The target is a GGDEF domain-containing protein from an Actinomycetes bacterium.

Target sequence: MAANETNQNNEPPSAGRVALLSAPALRERLQEEINRAGRHGTPLSCLLVTVGNLEALARDHGEELSEQTLAYVGAALRPQLRGFDRVGRPSESELLILLPGADGPRGEIVARRALERLRTIKVEADGERRPLEISVGLATWRSELSDEDLLRQARVAARPTHSNALPSLAAASPPALGRPGPS

Starting minibinder sequence: MVELPPEVVEKLRSLPEETKKDVVGGVNPLRDYIDKVFSGKKFIIYGPEYLELVFSEEQVDEILDKAKKMSKEEAEEYLNQIEEELKKAQ

Here is the predicted structure of the unmutated complex.
Amino acid sequence: MAANETNQNNEPPSAGRVALLSAPALRERLQEEINRAGRHGTPLSCLLVTVGNLEALARDHGEELSEQTLAYVGAALRPQLRGFDRVGRPSESELLILLPGADGPRGEIVARRALERLRTIKVEADGERRPLEISVGLATWRSELSDEDLLRQARVAARPTHSNALPSLAAASPPALGRPGPS
Amino acid sequence: MVELPPEVVEKLRSLPEETKKDVVGGVNPLRDYIDKVFSGKKFIIYGPEYLELVFSEEQVDEILDKAKKMSKEEAEEYLNQIEEELKKAQ
């Protein structure tokens, strides 16, 4: 049958290989990057990319398609990233991109390029062609933010508004203790 | 013979030179799509990269739907002609 299709065919033509960090590895790396940024006084941003219809794709066509789709999205991002940028998967339908050294304006440029490229991706299965419901959220680190704060702000910024969500800078959260609310 | 819509030509000419190259290279994802169609892949994931800077989503879909109705060799030639017309229109 169609075993190993993920190994042969659904990568963008210009993509490099993408090694997606697991959720625990991603959180560890994010903590490391926050510590580095604080120690050196250098900027740090992250982008959260969501695929709003990934669950529907999995339900309608199987988990293999949803897994290939998220991998494709990650591979499509790689040419726009520097070698020290990292990509991980904080959940089943999200990718988080760590941008060490990127302040808000630079992160915004990367976010806009990512959205422009990613929103063109389509999936064809069982004779049906569907676009991906892509949203991108930008959060830029400030010294009072924990890794949890930064991720939460990126998630809030990534909430779709009719599939045309624009990247935004996340403001520092009032609960600087890393809790997501009660805001 | 492929002719580009006038609005596509106008948009292309308004782009920076490095971006025009990205648009021309955007034909390659369509080639990959066609290869997968004619290989009988169960599902296909693709993106037109930068083509949608000058083509609408509907125009790209029309190109692909037309190419799928050809033989593989005809589809490849059709996509080559689109690429050549983009190069000429710069």

All structures and mutational effects described here come from computational prediction and assessment of the binding interface, not from measurement.

The binder mutation D32N is predicted to be neutral. Neither Asp32 nor its replacement, in the binder's second helix, makes a persistent contact with the target, so removing this charge appears to matter little. Binder Glu49 stops packing against target Arg117 at no evident cost. The starting design remains the parent sequence.

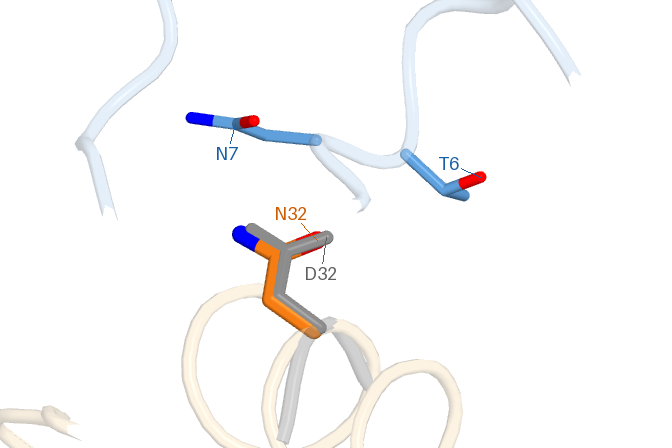
D32N near target Thr6 and Asn7, with the old binder superposed on the new pose, the old side chain in gray, the new one in orange and target residues in blue. The close-ups each come from a single predicted structure, whose polar contacts are dashed; the text counts only contacts that most of the models share.

With P29D/P48S, the modelled interaction gets stronger. In the binder's second helix, Pro29 has no stable contact, and Asp29 only grazes target Pro13. Binder loop residue Pro48 packs against target Thr120, whereas Ser48 hydrogen-bonds to it through the backbone, as binder Glu49 now does too. Replacing proline frees a backbone NH and relaxes the loop, which may improve the fit, although the two mutations cannot be separated. Both enter the parent sequence.

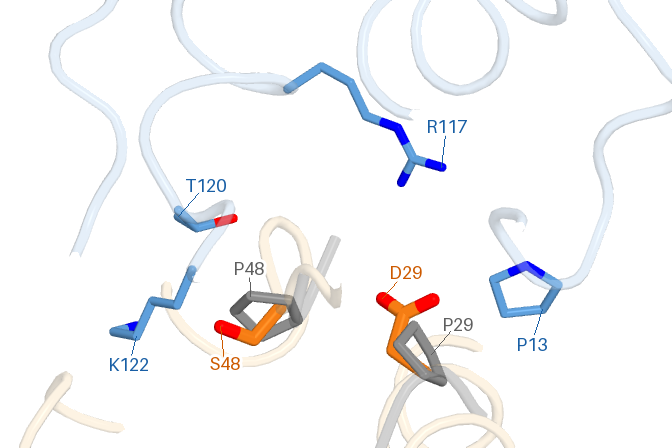
P48S and P29D with target Pro13, Arg117, Thr120 and Lys122.

I45S is predicted to be strongly deleterious. Ile45, on the binder's strand, packs against target Asn10, Leu65, Gln68, Thr69, Tyr72 and Val123, and its backbone hydrogen-bonds to Asn10. Ser45 makes only a backbone hydrogen bond with target Lys122. The pose shifts, bringing binder Val37 against target Glu124 and binder Lys42 against target His61 and Leu65. A small polar side chain probably cannot fill the largely hydrophobic site that isoleucine occupies, and the parent sequence is kept.

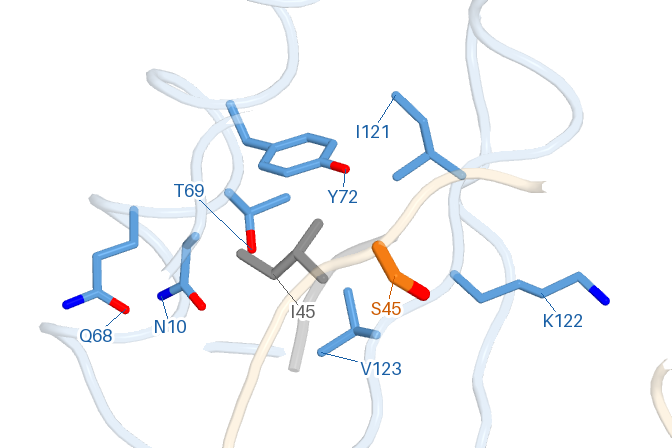
I45S with target Asn10, Gln68, Thr69, Tyr72 and Ile121 to Val123.

The modelled interaction becomes much weaker with I44H. Both Ile44 and His44 on the binder's strand pair with target Glu124 through the backbone, and the only contact lost is a backbone hydrogen bond from binder Phe43 to target Asn10. The contacts do not account for so large an effect. Isoleucine favors strand conformations and may help hold this segment in shape. It is retained.

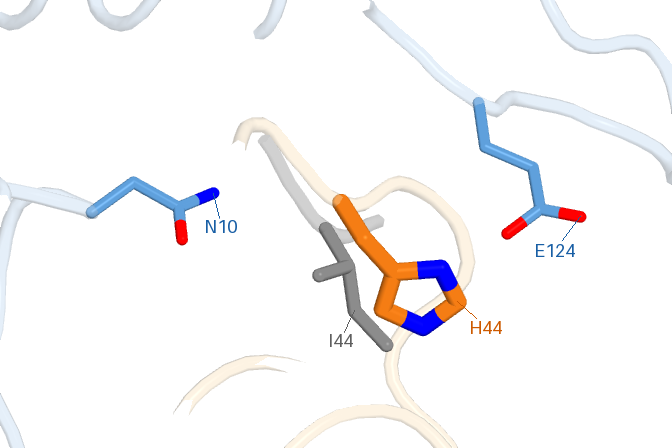
I44H beside target Asn10 and Glu124.

F43I is predicted to be neutral. Phe43, in the loop preceding the binder's strand, packs against target Glu64, Leu65, Gln68 and Ala125. Ile43 gives up this packing but preserves the backbone hydrogen bond to target Asn10, while binder Ile45 loses contact with target Val123. The aromatic ring thus seems dispensable despite its many neighbors. The parent sequence is unchanged.

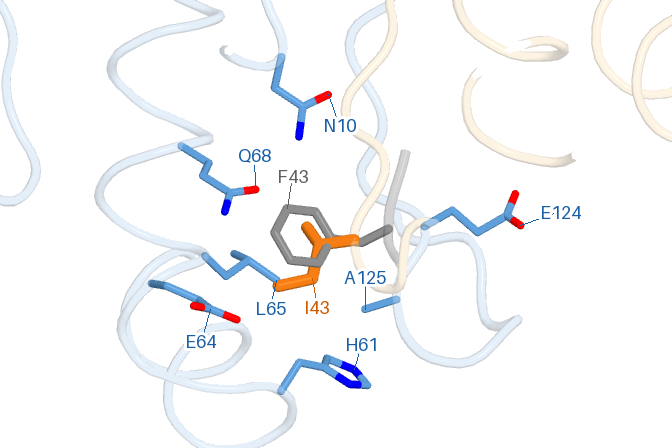
F43I with target Asn10, His61, Glu64, Leu65, Gln68 and Ala125.

For F43L, the predicted effect is deleterious. Binder Leu43 packs against target His61, Leu65, Val123 and Ala125, leaving Glu64 and Gln68. The hydrogen bonds to target Asn10 from this residue's backbone and from binder Lys36 both disappear, and a new backbone bond between binder Lys42 and target Asp126 does not compensate. Since isoleucine is tolerated and keeps those Asn10 bonds, the cost may lie in how leucine repositions the loop. Phe43 stays.

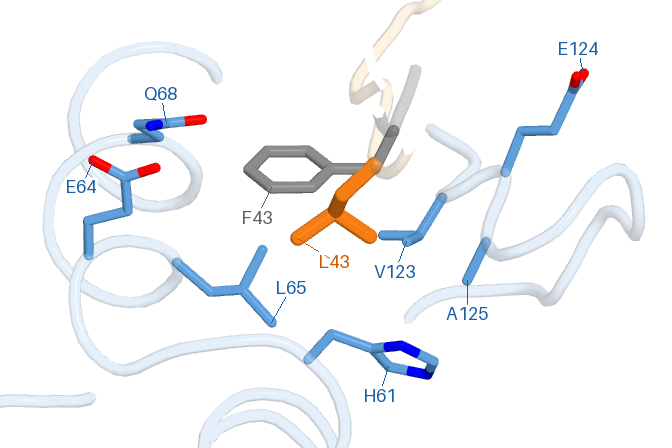
F43L with target His61, Glu64, Leu65, Gln68, Val123 and Ala125.

E57D leaves the modelled interaction essentially unchanged. Glu57, in the binder's fourth helix, packs against target Lys122 and forms a salt bridge with it. The shorter Asp57 keeps the salt bridge alone, suggesting that charge matters more than length here. Binder Ser48 and Glu49 also lose their backbone bonds to target Thr120, so those bonds appear not to be essential. The mutation is not carried forward.

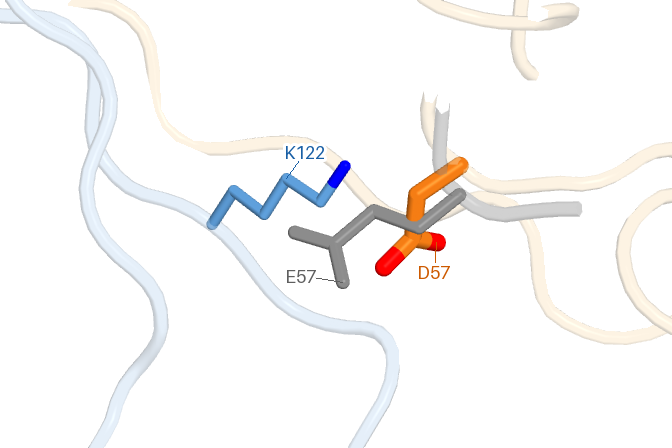
E57D beside target Lys122.

The D61A mutant is predicted to be neutral. Asp61, also in the binder's fourth helix, packs against target Arg129 and forms a salt bridge with it, whereas Ala61 makes only marginal contact. Binder Asp65 still pairs with the same arginine, which may make one of the two carboxylates redundant. The parent sequence keeps Asp61.

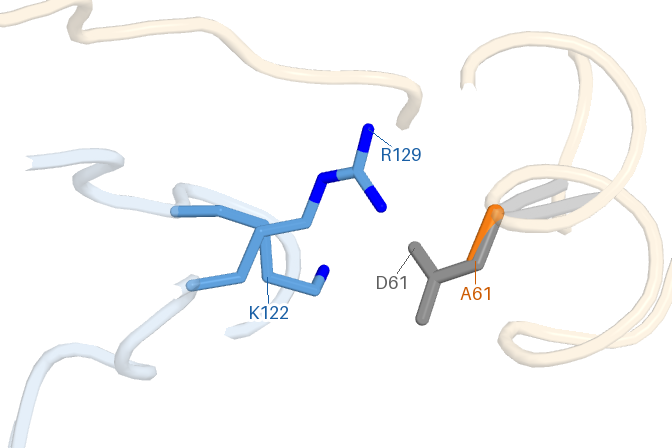
D61A with target Lys122 and Arg129.

E52F/L64F weakens the modelled interaction. In the binder's third helix, Phe52 packs against target Thr120 as Glu52 does, but cannot reproduce its salt bridge with target Lys122. In the fourth helix, Leu64 brushes target Arg129, while Phe64 has no persistent contact. Hydrogen bonds from binder Lys36 to target Asn10 and from binder Glu49 to target Thr120 are lost, as is the salt bridge of binder Asp61. The rings seem to cost polar contacts without adding packing, though either could be responsible. Neither is adopted.

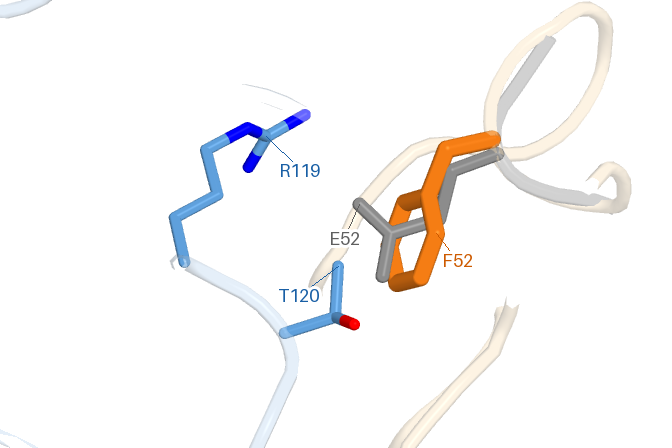
E52F near target Arg119 and Thr120, with the old binder superposed on the new pose.

I45T is predicted to be highly deleterious. Like serine, threonine at this binder position loses the packing that Ile45 makes around target Leu65, Tyr72 and Val123, and forms only a backbone bond with target Lys122. The pose again shifts. Threonine shares isoleucine's β-branching, so branching alone is evidently insufficient, and the site probably requires nonpolar bulk. Ile45 is retained.

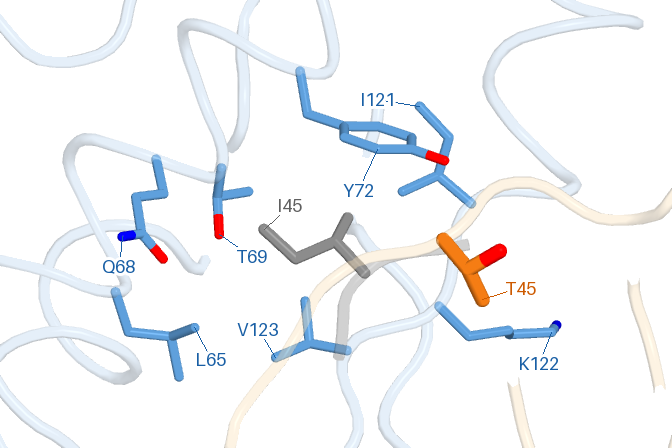
I45T with target Leu65, Gln68, Thr69, Tyr72 and Ile121 to Val123.

With I44L/D61N/D65Q, the modelled interaction gets much weaker. Binder Leu44 keeps the backbone pairing with target Glu124 and adds packing against it. Both salt bridges from the binder's fourth helix to target Arg129 are removed: Asn61 forms a hydrogen bond instead, and Gln65 scarcely reaches the arginine. Because D61A is tolerated, likelier causes are the loss of both charges together, of Asp65 in particular, or of Ile44. This mutant cannot distinguish them, and the parent sequence stands.

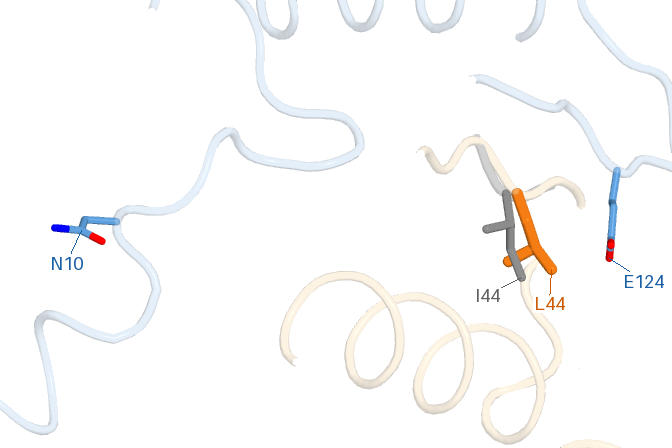
I44L beside target Asn10 and Glu124.

E49Y is predicted to be beneficial. Glu49, in the binder's third helix, packs against target Arg117 and forms a salt bridge with it. Tyr49 gives up the bridge but packs against both Glu116 and Arg117 of the target, and keeps the backbone bond to target Thr120. Binder Tyr50 gains a hydrogen bond to Arg117, while binder Ser48 loses its bond to Thr120. An aromatic ring lying against these long side chains plausibly contributes more than an exposed ion pair. Tyr49 joins the parent sequence.

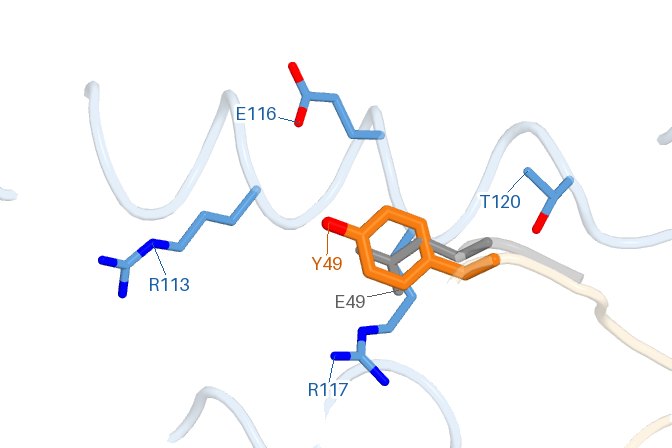
E49Y with target Arg113, Glu116, Arg117 and Thr120.

The Y33F/Y49E mutant is predicted to be deleterious. In the binder's second helix, Phe33 still packs against target Glu124 but lacks the hydroxyl through which Tyr33 hydrogen-bonds to target Glu124 and Arg129. Binder Glu49 restores the salt bridge with target Arg117, at the expense of the packing on target Glu116 and the bonds from binder residues 49 and 50 to target Thr120 and Arg117, respectively. Reversing a favorable mutation probably explains at least part of the loss, leaving the hydroxyl's contribution unresolved. Both tyrosines are kept.

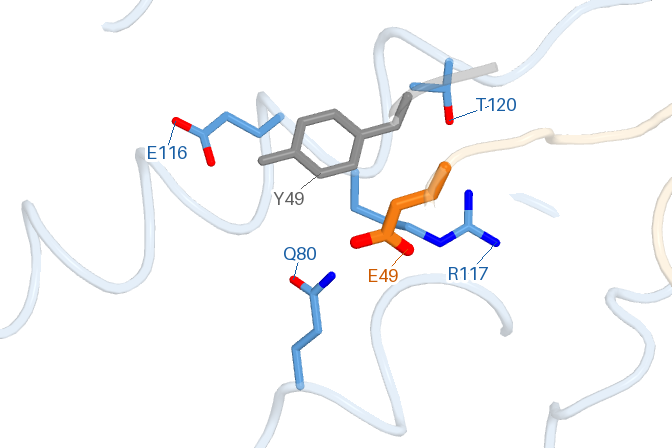
Y49E with target Gln80, Glu116, Arg117 and Thr120.

K41P/G47E/L53K strengthens the modelled interaction. Binder positions 41, in a loop, and 53, in the third helix, make no lasting target contact before or after mutation. Gly47, on the binder's strand, offers only a backbone hydrogen bond to target Tyr72. Glu47 preserves that bond, packs against target Tyr72 and Ile121, and forms a salt bridge with target Arg117. This makes G47E the most plausible contributor, although the other two mutations could act through the binder's fold. All three enter the parent sequence.

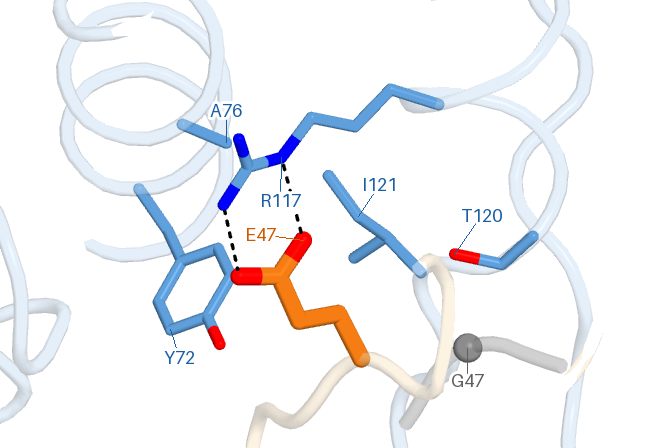
G47E with target Tyr72, Ala76, Arg117, Thr120 and Ile121.

E57F/L64S is predicted to be strongly deleterious. Binder Phe57 packs against target Lys122 but loses the salt bridge that both glutamate and aspartate provide. Binder Ser64, like Leu64, only skims target Arg129. Binder Tyr50 also loses its hold on target Arg117, and new contacts between binder Tyr46 and target Glu124 do not make up the difference. The missing charge may be responsible, or serine may destabilize the fourth helix. The parent sequence is kept.

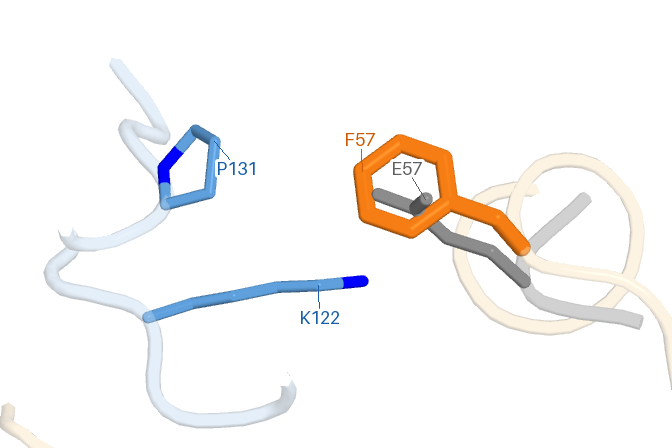
E57F with target Lys122 and Pro131.

The modelled interaction is far weaker with F38S/I44K/Y49E. Position 38, in the binder's second helix, has no stable target contact with either side chain, so any effect there is probably indirect. Binder Lys44 keeps the backbone pairing with target Glu124 and packs against it. Binder Glu49 packs only against target Thr120, leaving Glu116 and Arg117. Binder Tyr50 loses its hydrogen bond to target Arg117, and binder Ile45 its packing on target Leu65. Earlier results cast suspicion on replacing either Ile44 or Tyr49, but the cost cannot be apportioned. None of these mutations is carried forward.

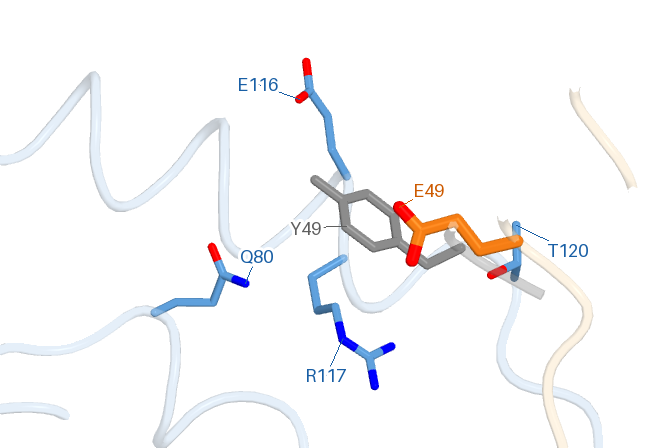
Y49E near target Gln80, Glu116, Arg117 and Thr120.

The best design is P29D/K41P/G47E/P48S/E49Y/L53K, which has a confidently modelled interface and is predicted to interact far more strongly than the starting design.

Final sequence: MVELPPEVVEKLRSLPEETKKDVVGGVNDLRDYIDKVFSGPKFIIYESYYLEKVFSEEQVDEILDKAKKMSKEEAEEYLNQIEEELKKAQ

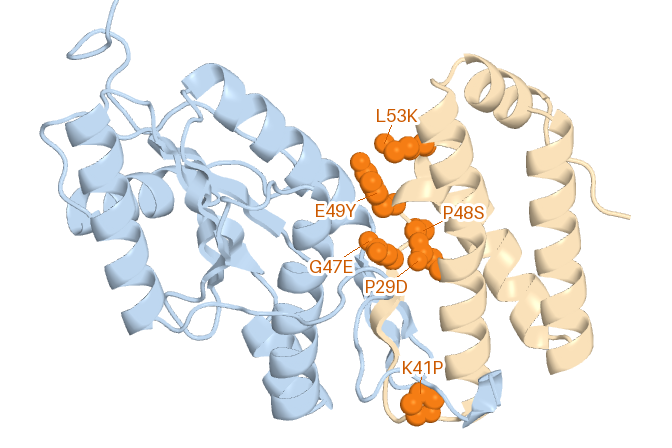
The final complex, with the target in pale blue, the binder in pale orange and side chains that differ from the start as orange spheres.

The predictions favor a binder strand that pairs, through the backbones of residues 44 and 46, with target Glu124 and Lys122. Binder Ile45 anchors it among target Leu65, Tyr72 and Val123, where small polar replacements should be avoided. Isoleucine is also preferred at binder position 44, since every mutant replacing it fares much worse, although only histidine is tested alone. Binder position 43 accepts phenylalanine or isoleucine, with leucine disfavored.

Around target Arg117, the models favor tyrosine over glutamate at binder position 49, supported by binder Tyr50 and probably by an acidic residue at 47. Target Lys122 and Arg129 appear best matched by carboxylates: glutamate or aspartate at binder position 57, and Asp65, with Asp61 dispensable on its own. Mutants that remove charge at binder positions 52, 57 or 65, or the hydroxyl of binder Tyr33, are all predicted to interact more weakly. Each also carries other mutations, so preserving those groups is prudent, though their individual roles remain unresolved.